# Tuning a minibinder against a DUF1203 domain-containing protein

The starting design is a 65-residue minibinder with three helices, resting on the strands and loops of a DUF1203 domain-containing protein. Every structure here is a computer prediction, and each effect comes from comparing modelled interfaces, with nothing measured.

Target sequence: MEIQAIALPTEVAERVWKTMNSPGYGHPASNALAKGHGPCRHCLRPFRIGEEERTLFTYSPFRENGMIPLPGPVFIHTERCERFQQPSGYPVELVAYGAVLDGYDGDQRMVAQRKVADGGHEAMIVEMFEDVAVRYVMVRDLKAGCFDFRVERKVDSDG

Starting design: SEYDENSEQYKKDMEEGAKLAIKAYKRLGVPMSKKTAKKFLKAIGVTTLEAAKKYAKRVDYFNEQ

Folding the sequences together gives this model.
């Protein structure tokens, strides 16, 4: 089976770039040179540390409040970038970074959690999806625990 | 009534929680007024001092990315 990573929507990134505010929360966004790998939640590439600017804002990965991960800081590139477009698989530029993998059911309850320190991200997510109760996986940074991106089963329309 | 939104304990918890969130977000370069921080924490369901401590700690770790 194949998986699909789903990055922060361009509509959200455009709102932040245009307004320099955190949509829905009213406090400002903040620009700085990147001190760490990020990643950018829009394009899912690591920052070139000390070379690229990142824009920090508060983002909710869920429609409803109270879910884990809670709304909190995320990064995007300050310079406009294209949304992540890899058609399947774990983001290839992020396999070197540890992750917490939170599996959720259709009622937004966490029903599985795994941690991956190195190289096994996609295989672990595929294993999590063998449990039919797992509808999607939220990926968080292993060190900071902040939201990175969502993963779903890739639906193959032709089998 | 300790977790009643009108209780003195809830008000104290939200006051202290807001201070923690303000401090953490300031380190990320994001200023917040106390009113903004209380409203934000309530909106995201972080309404006990223990939850606010955990939240602020996670925000602090973000600066290391």
């Amino acid at each position: 089976m194949e998986i699909q990573a789903i990055a922060l929507p361009t509509e959200v990134a455009e709102r932040v770039w245009k307004t320099m505010n955190s949509p829905g929360y009213g406090h400002p966004a903040s620009n700085a040179l990147a001190k760490g790998h990020g990643p950018c939640r829009h394009c899912l590439r690591p920052f070139r540390i000390g070379e690229e600017e990142r824009t920090l804002f508060t983002y909710s990965p869920f429609r409803e409040n109270g879910m884990i991960p809670l709304p909190g800081p995320v990064f995007i590139h300050t310079e406009r970038c294209e949304r992540f477009q890899q058609p399947s698989g774990y983001p290839v530029e992020l396999v070197a970074y540890g992750a917490v993998l939170d599996g959720y059911d259709g009622d937004q309850r966490m029903v599985a959690q795994r941690k991956v320190a190195d190289g096994g991200h996609e295989a672990m997510i595929v294993e999590m999806f063998e449990d039919v109760a797992v509808r999607y996986v939220m990926v968080r940074d292993l060190k900071a625990g902040c939201f990175d991106f969502r993963v779903e089963r890739k639906v193959d329309s032709d089998g | 009534s300790e977790y009643d939104e009108n209780s003195e304990q809830y008000k104290k918890d939200m006051e202290e929680g807001a201070k923690l969130a303000i401090k953490a977000y300031k380190r990320l370069g994001v200023p917040m007024s106390k009113k903004t921080a209380k409203k934000f924490l309530k909106a995201i369901g972080v309404t006990t001092l223990e939850a606010a401590k955990k939240y602020a700690k996670r925000v602090d770790y973000f600066n290391e990315q």

From helix 1, the binder's Y25 hydrogen-bonds to target T58, while L28 lies against target L56 and P73. The following loop and helix 2's F40 cover the target's H27 region. The binder's I44 and Y55 meet target P71 and L70, and F62 sits among target L56, P73, V74, F75 and C146. At the tail, Q65 reaches target G36 and D141.

Each variant is built on, and compared with, the template: the best design so far. All swaps are in the binder.

## M32→T, I44→V and E64→Q

Together, these swaps are predicted to diminish binding sharply. In the template, M32 rests on target H27 and I44 on target P71, while E64 has no lasting partner. The variant cannot be placed reliably. Shortening two packing side chains may be the cause, though no swap is tested separately.

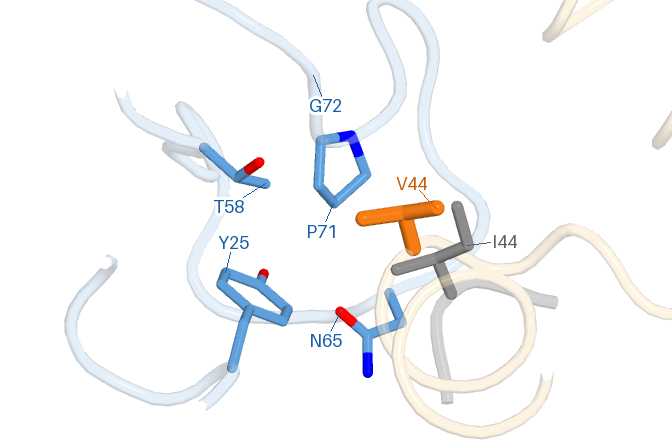
I44→V overlaid on the earlier pose near target Y25, N65 and P71, with the old side chain gray, the new one orange and target residues blue. Only one of the repeated predictions is pictured each time, with dashes for its possible hydrogen bonds; the description keeps to bonds found in a majority of the models.

## A43→K

This swap is predicted to boost binding. A43, in helix 2, hydrogen-bonds through its backbone to target N65, whereas lysine lies against the target's Y25. Its long hydrocarbon stem probably covers aromatic surface that alanine cannot reach. K43 joins the template.

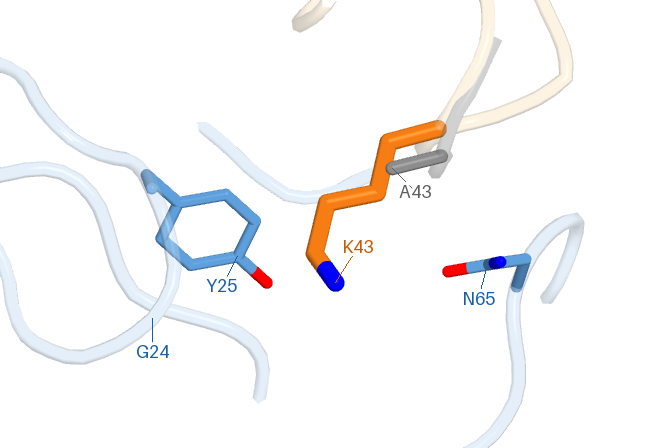
A43→K beside target G24, Y25 and N65.

## V30→L, R58→F and V59→S

Predicted binding is much weaker with this trio. The template's loop residue V30 sits against target H27 and P28. In helix 3, R58 only grazes target L70 and A144, and V59 grazes target P73. No dependable pose emerges, so the contacts cannot show which swap is responsible.

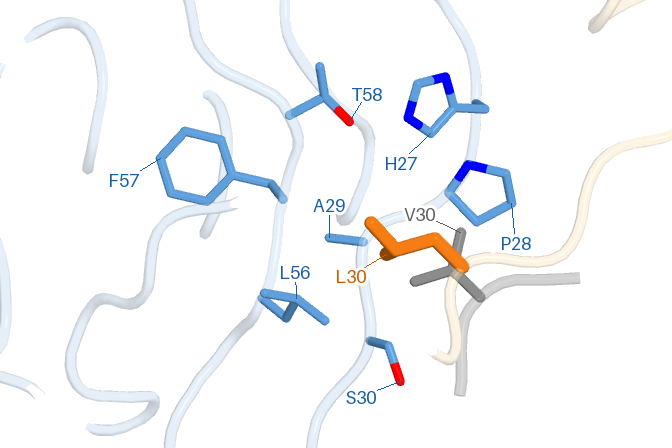
V30→L with target H27, P28, S30 and L56.

## P31→F, V46→F and F62→V

These swaps leave predicted binding about the same. F31 only brushes target P28, where proline packed, and F46 loses valine's faint touch on target L70. V62 keeps target P73 and F75 but gives up L56, V74 and C146. The contacts do not explain why these losses cost so little. The template stays.

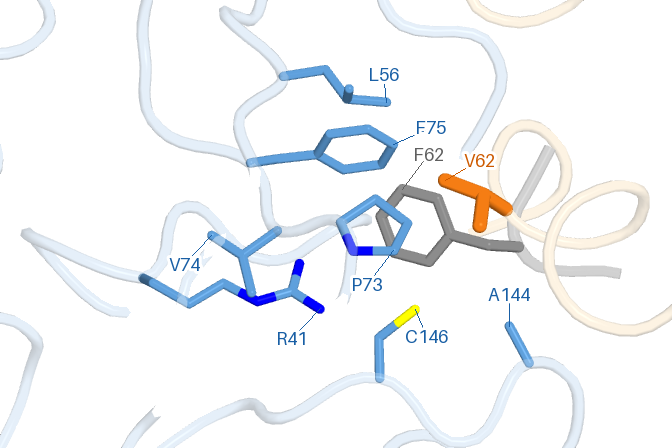
F62→V among target L56, P73, V74, F75 and C146.

## L28→I, I44→E and N63→Y

This combination is predicted to diminish binding greatly, and its pose is uncertain. Originally, L28 covers target L56 and P73, I44 covers target P71, and N63 skims target K35. A charged glutamate is a plausible mismatch for the nonpolar proline ring, but either other swap could contribute.

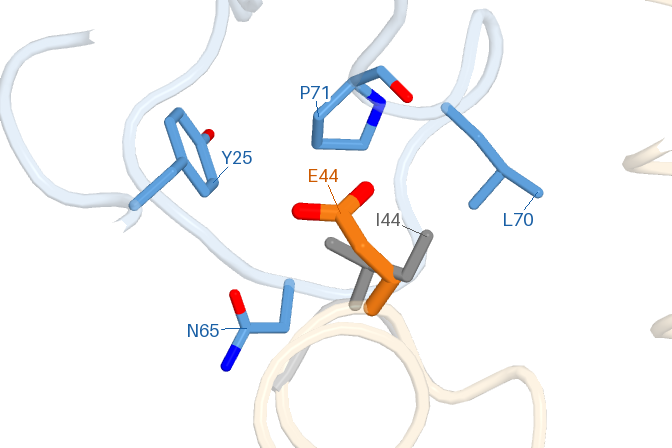
I44→E overlaid on the earlier pose near target Y25, L70 and P71.

## T36→Q

Predicted binding is essentially unchanged. This helix 2 position trades a glancing contact with target H27 for one with target G26. It seems too peripheral for the longer polar side chain to matter, and the template keeps threonine.

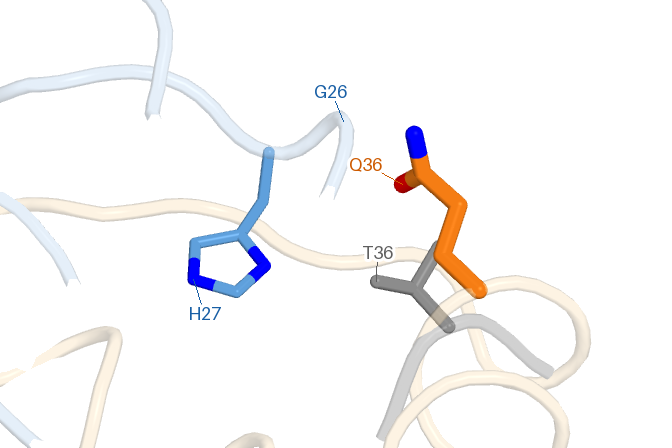
T36→Q next to target G26 and H27.

## Q65→L

Leucine at the binder's tail makes predicted binding stronger. Like glutamine, it pairs its backbone with target G36 and leans on target F75, but its nonpolar side chain may suit that aromatic ring better. Elsewhere, the binder's N63 gains a backbone hydrogen bond to target K35, and L28 leaves target P73. L65 is carried forward.

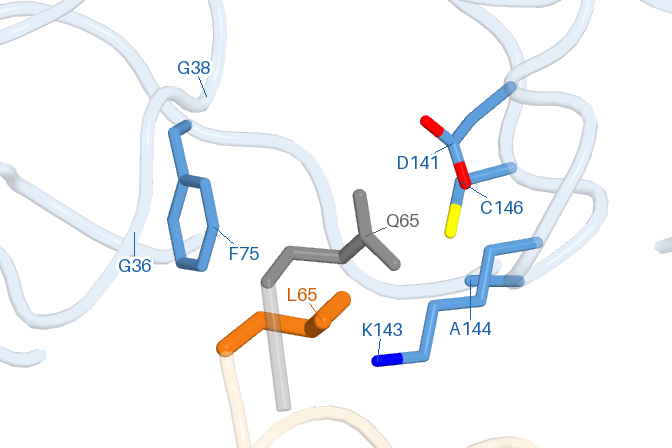
Q65→L with target G36, F75, D141 and A144.

## P31→K, K43→E and A56→V

The three swaps are predicted to diminish binding. In the template, K43 lies on target Y25 and hydrogen-bonds to the backbone of target G24. Glutamate does neither, keeping only the backbone link to target N65. K31 loosens the contact with target P28, and position 56 stays off the interface.

The binder's L65 also loses target F75, though R58 gains a hydrogen bond to target P71's backbone. Losing lysine's reach is a reasonable, unisolated explanation.

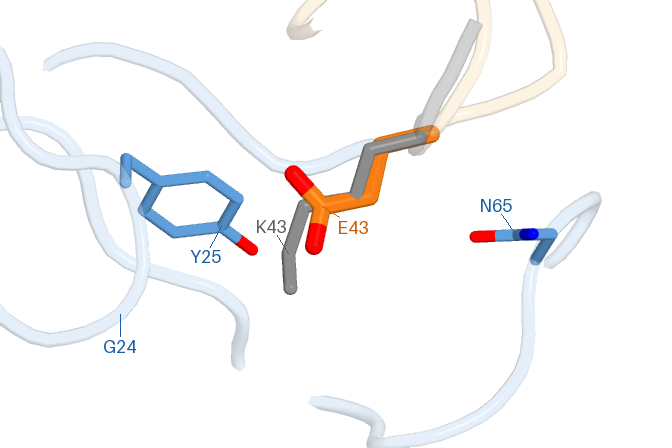
K43→E beside target G24, Y25 and N65.

## R58→S, N63→K and L65→M

Here, predicted binding is stronger. M65 keeps target G36 and F75, adds packing on target A144 and pairs its backbone with target K35. Flexible, nonpolar methionine may fit this patch well.

Meanwhile, S58 drops arginine's hydrogen bond to target L70's backbone, K63 merely brushes target K35 where asparagine bonded, and the binder's F62 leaves target L56. The credit cannot be divided, and all three swaps enter the template.

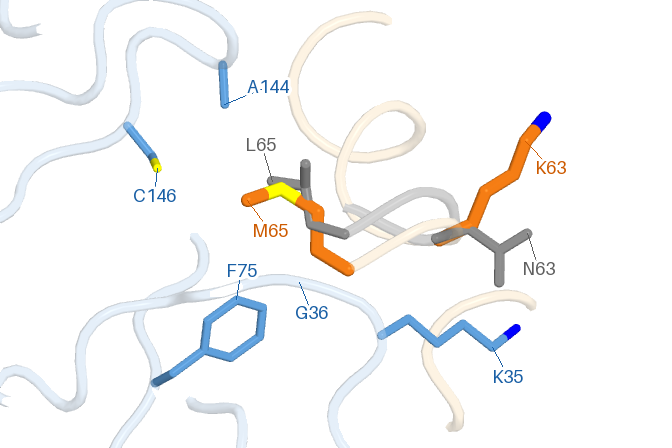
L65→M and N63→K near target K35, G36, F75 and A144.

## F40→R

On its own, this swap is predicted to diminish binding severely. F40 nestles against target Y25, H27 and T58, and with arginine there is no trustworthy pose. The site probably needs a flat, nonpolar ring, which a flexible, charged side chain replaces poorly.

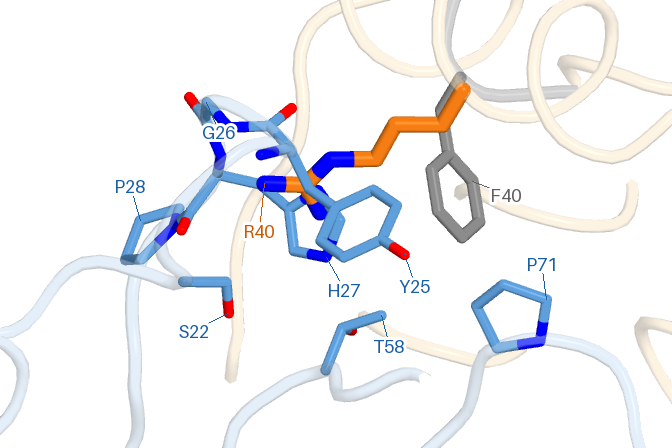
F40→R overlaid on the earlier pose among target Y25, H27 and T58.

## T36→Q on the M65 template

Predicted binding again holds level. Threonine has no persistent contact here, and glutamine only skims target G26. The binder's Y25 loses its hydrogen bond to target T58 without an evident net cost. The swap is not kept.

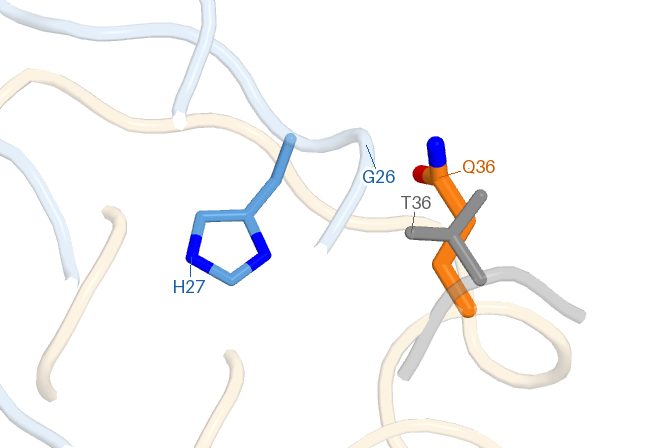
T36→Q near target G26 and H27.

## E50→S, Y61→A and K63→A

With these smaller side chains, predicted binding is weaker. Y61 packs against target A144, which alanine scarcely reaches. A63 loses lysine's light touch on target K35, and position 50 is off the interface either way. The binder's P31 also leaves target P28, while L28 regains target P73. Removing the tyrosine ring may hurt, but it is not tested alone.

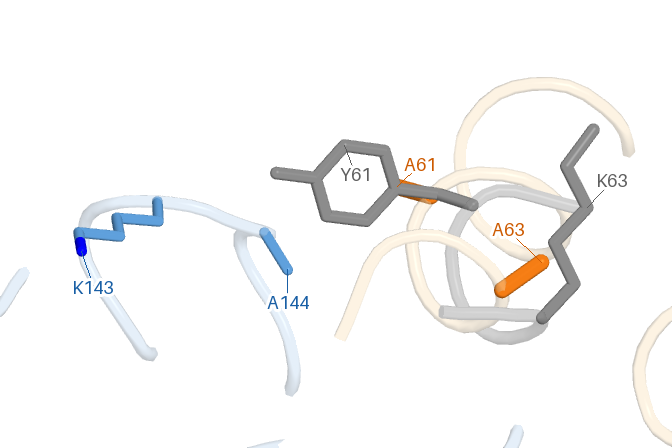
Y61→A and K63→A with target K143 and A144.

## K63→A

Alone, this swap is also predicted to diminish binding. Lysine and alanine both make only marginal contact with target K35, so the contacts offer no explanation. It does suggest that position 63 could have contributed to the previous result. K63 stays.

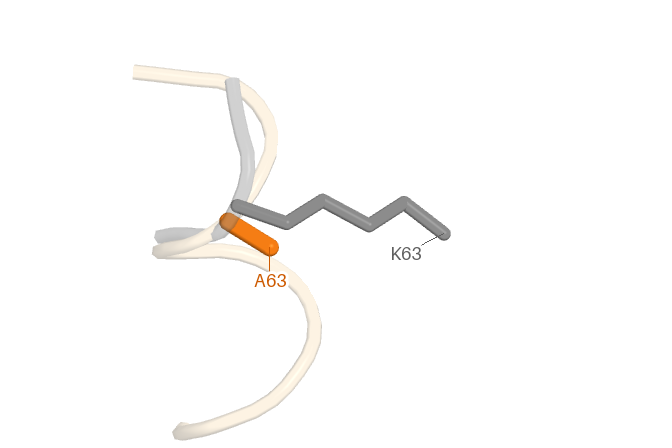
K63→A, with no target residue close enough to be drawn.

## L28→H, T36→Q and K63→A

This set is predicted to boost binding. H28 keeps the backbone hydrogen bond to target S30 but gives up leucine's packing on target L56. Q36 grazes target G26 and H27, and A63 now sits against target P73.

The interface shifts more widely, too. The binder's Y25 gains target P73, G29 bonds to target S30, and F62 exchanges target F75 for P69. The binder's K43 loses its bond to target G24, and M65 its bond to target K35.

Separately, T36→Q was neutral and K63→A unfavorable. Histidine may therefore permit a seating that suits alanine, although L28→H is never tested alone. This variant becomes the template.

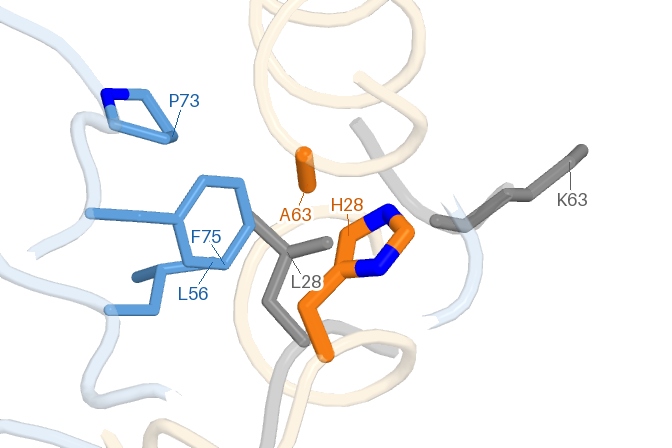
L28→H and K63→A with target L56, P73 and F75.

## H28→L, Y61→D and M65→Q

Predicted binding becomes far weaker. L28 packs on target L56 and P73 again, and D61 still meets target A144, now with a charged group. The template's M65 uses its backbone to bond with target H37, G38 and R54, and packs on target D141, A144 and C146. Glutamine keeps D141 from that set, hydrogen-bonding to it and to target R41 and G36.

The binder's F62 returns to target L56, V74 and F75, while Y25 loses target T58 and P73. The newer seating appears undone, though no single swap can be blamed.

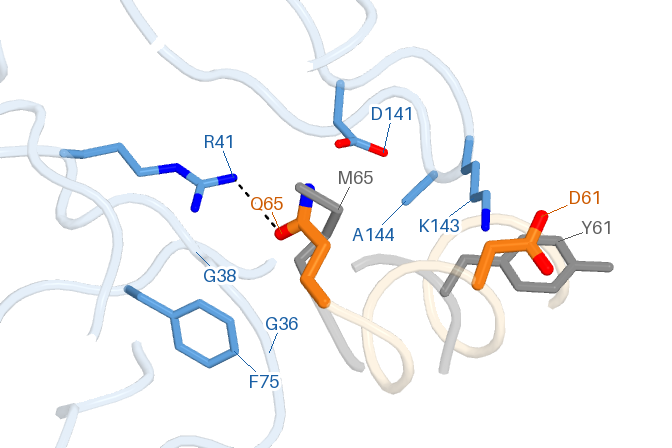
M65→Q and Y61→D near target G36, R41, D141 and A144.

## A63→G, E64→N and M65→H

These swaps near the tail are predicted to diminish binding. Glycine loses alanine's packing on target P73, while N64 turns a passing contact with target K35 into a hydrogen bond. H65 bonds to target H37, G38, R54 and D141 but no longer packs on target C146. The added polar contacts may not repay the lost packing, and glycine could also loosen the helix.

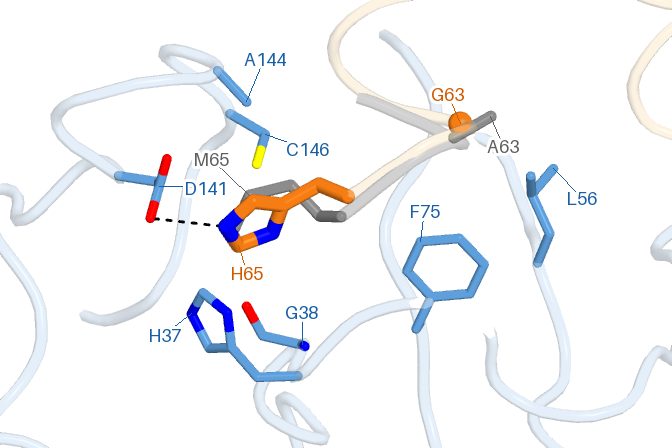
M65→H and A63→G with target H37, G38, D141 and C146.

## Y25→P, Y55→E and F62→L

Replacing these aromatics makes predicted binding much weaker, with no convincing pose. The binder's Y25 had engaged target T58 and P73, and Y55 had covered target L70 while bonding to P71's backbone. F62 had lain between target P69, G72 and P73 and the A144–C146 loop.

Proline may disrupt helix 1, and glutamate is a poor match for leucine. Since valine was tolerated at 62 in an earlier combination, F62→L need not be the cause.

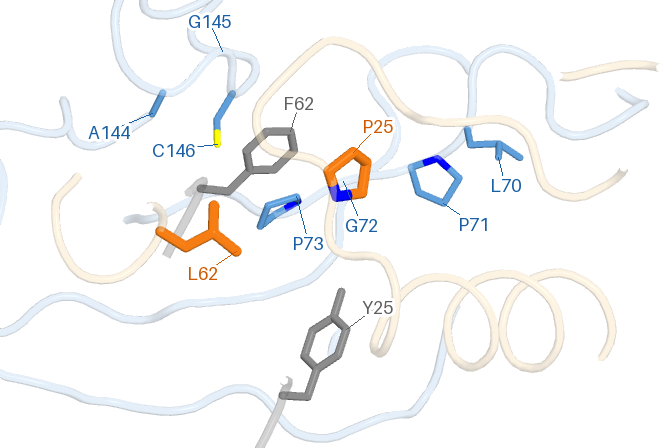
F62→L and Y25→P with target P71, P73, A144 and C146.

## M32→F, K43→S and A63→L

This variant is predicted to diminish binding steeply and cannot be positioned with confidence. In the template, M32 contacts target H27, K43 target Y25, and A63 target P73. Serine lacks lysine's reach, and the bulkier residues may crowd their sites, but these effects cannot be separated.

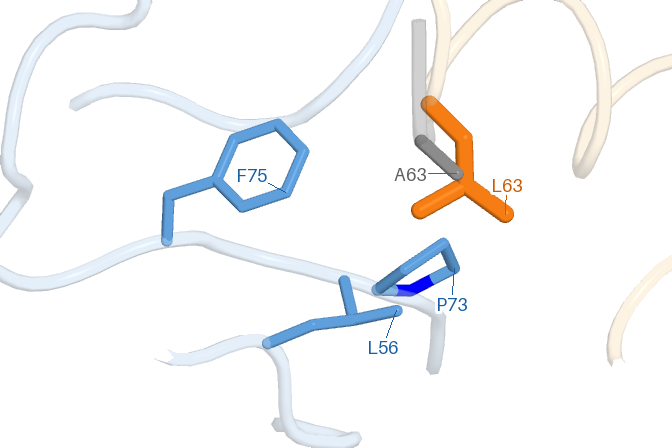
A63→L near target L56, P73 and F75.

## The final design

The best design overall comes from the L28→H, T36→Q and K63→A variant. Relative to the start, it carries L28→H, T36→Q, A43→K, R58→S, N63→A and Q65→M. Its predicted binding is far stronger, and its interface is modelled with confidence.

Final sequence: SEYDENSEQYKKDMEEGAKLAIKAYKRHGVPMSKKQAKKFLKKIGVTTLEAAKKYAKSVDYFAEM

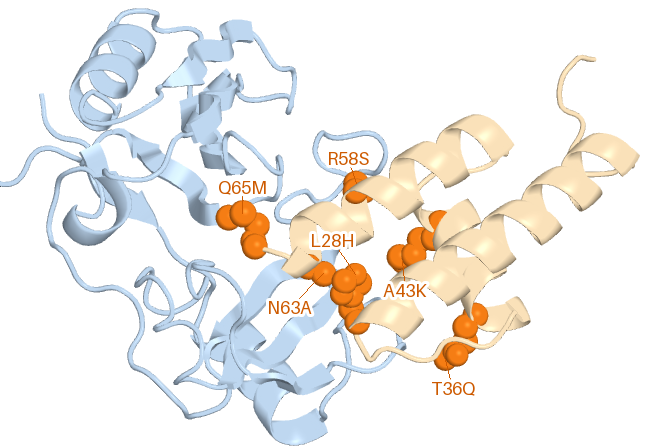
The final complex, with the target pale blue, the binder pale orange and side chains that differ from the start as orange spheres.

## What this target wants

The predictions favor nonpolar packing edged with backbone hydrogen bonds. Single swaps give the clearest guidance for the binder: keep phenylalanine at 40 against target Y25, H27 and T58, and use a long lysine at 43 beside target Y25. At 65, leucine is favored over glutamine, and the final methionine reaches target A144 and C146.

Combined swaps give softer support for keeping V30 and M32 over target H27, I44 and Y55 on target P71 and L70, and Y61 on target A144. The binder's Y25 and F62 both rest on target P73, though position 62 shows some tolerance. Alanine at 63 is favored only in the combination containing H28, while 36 accepts either threonine or glutamine.

Above all, the predictions argue against arginine at 40. More tentatively, they discourage acidic residues at 43, 44, 55 and 61, proline at 25, and trading the tail's nonpolar packing for extra polar contacts.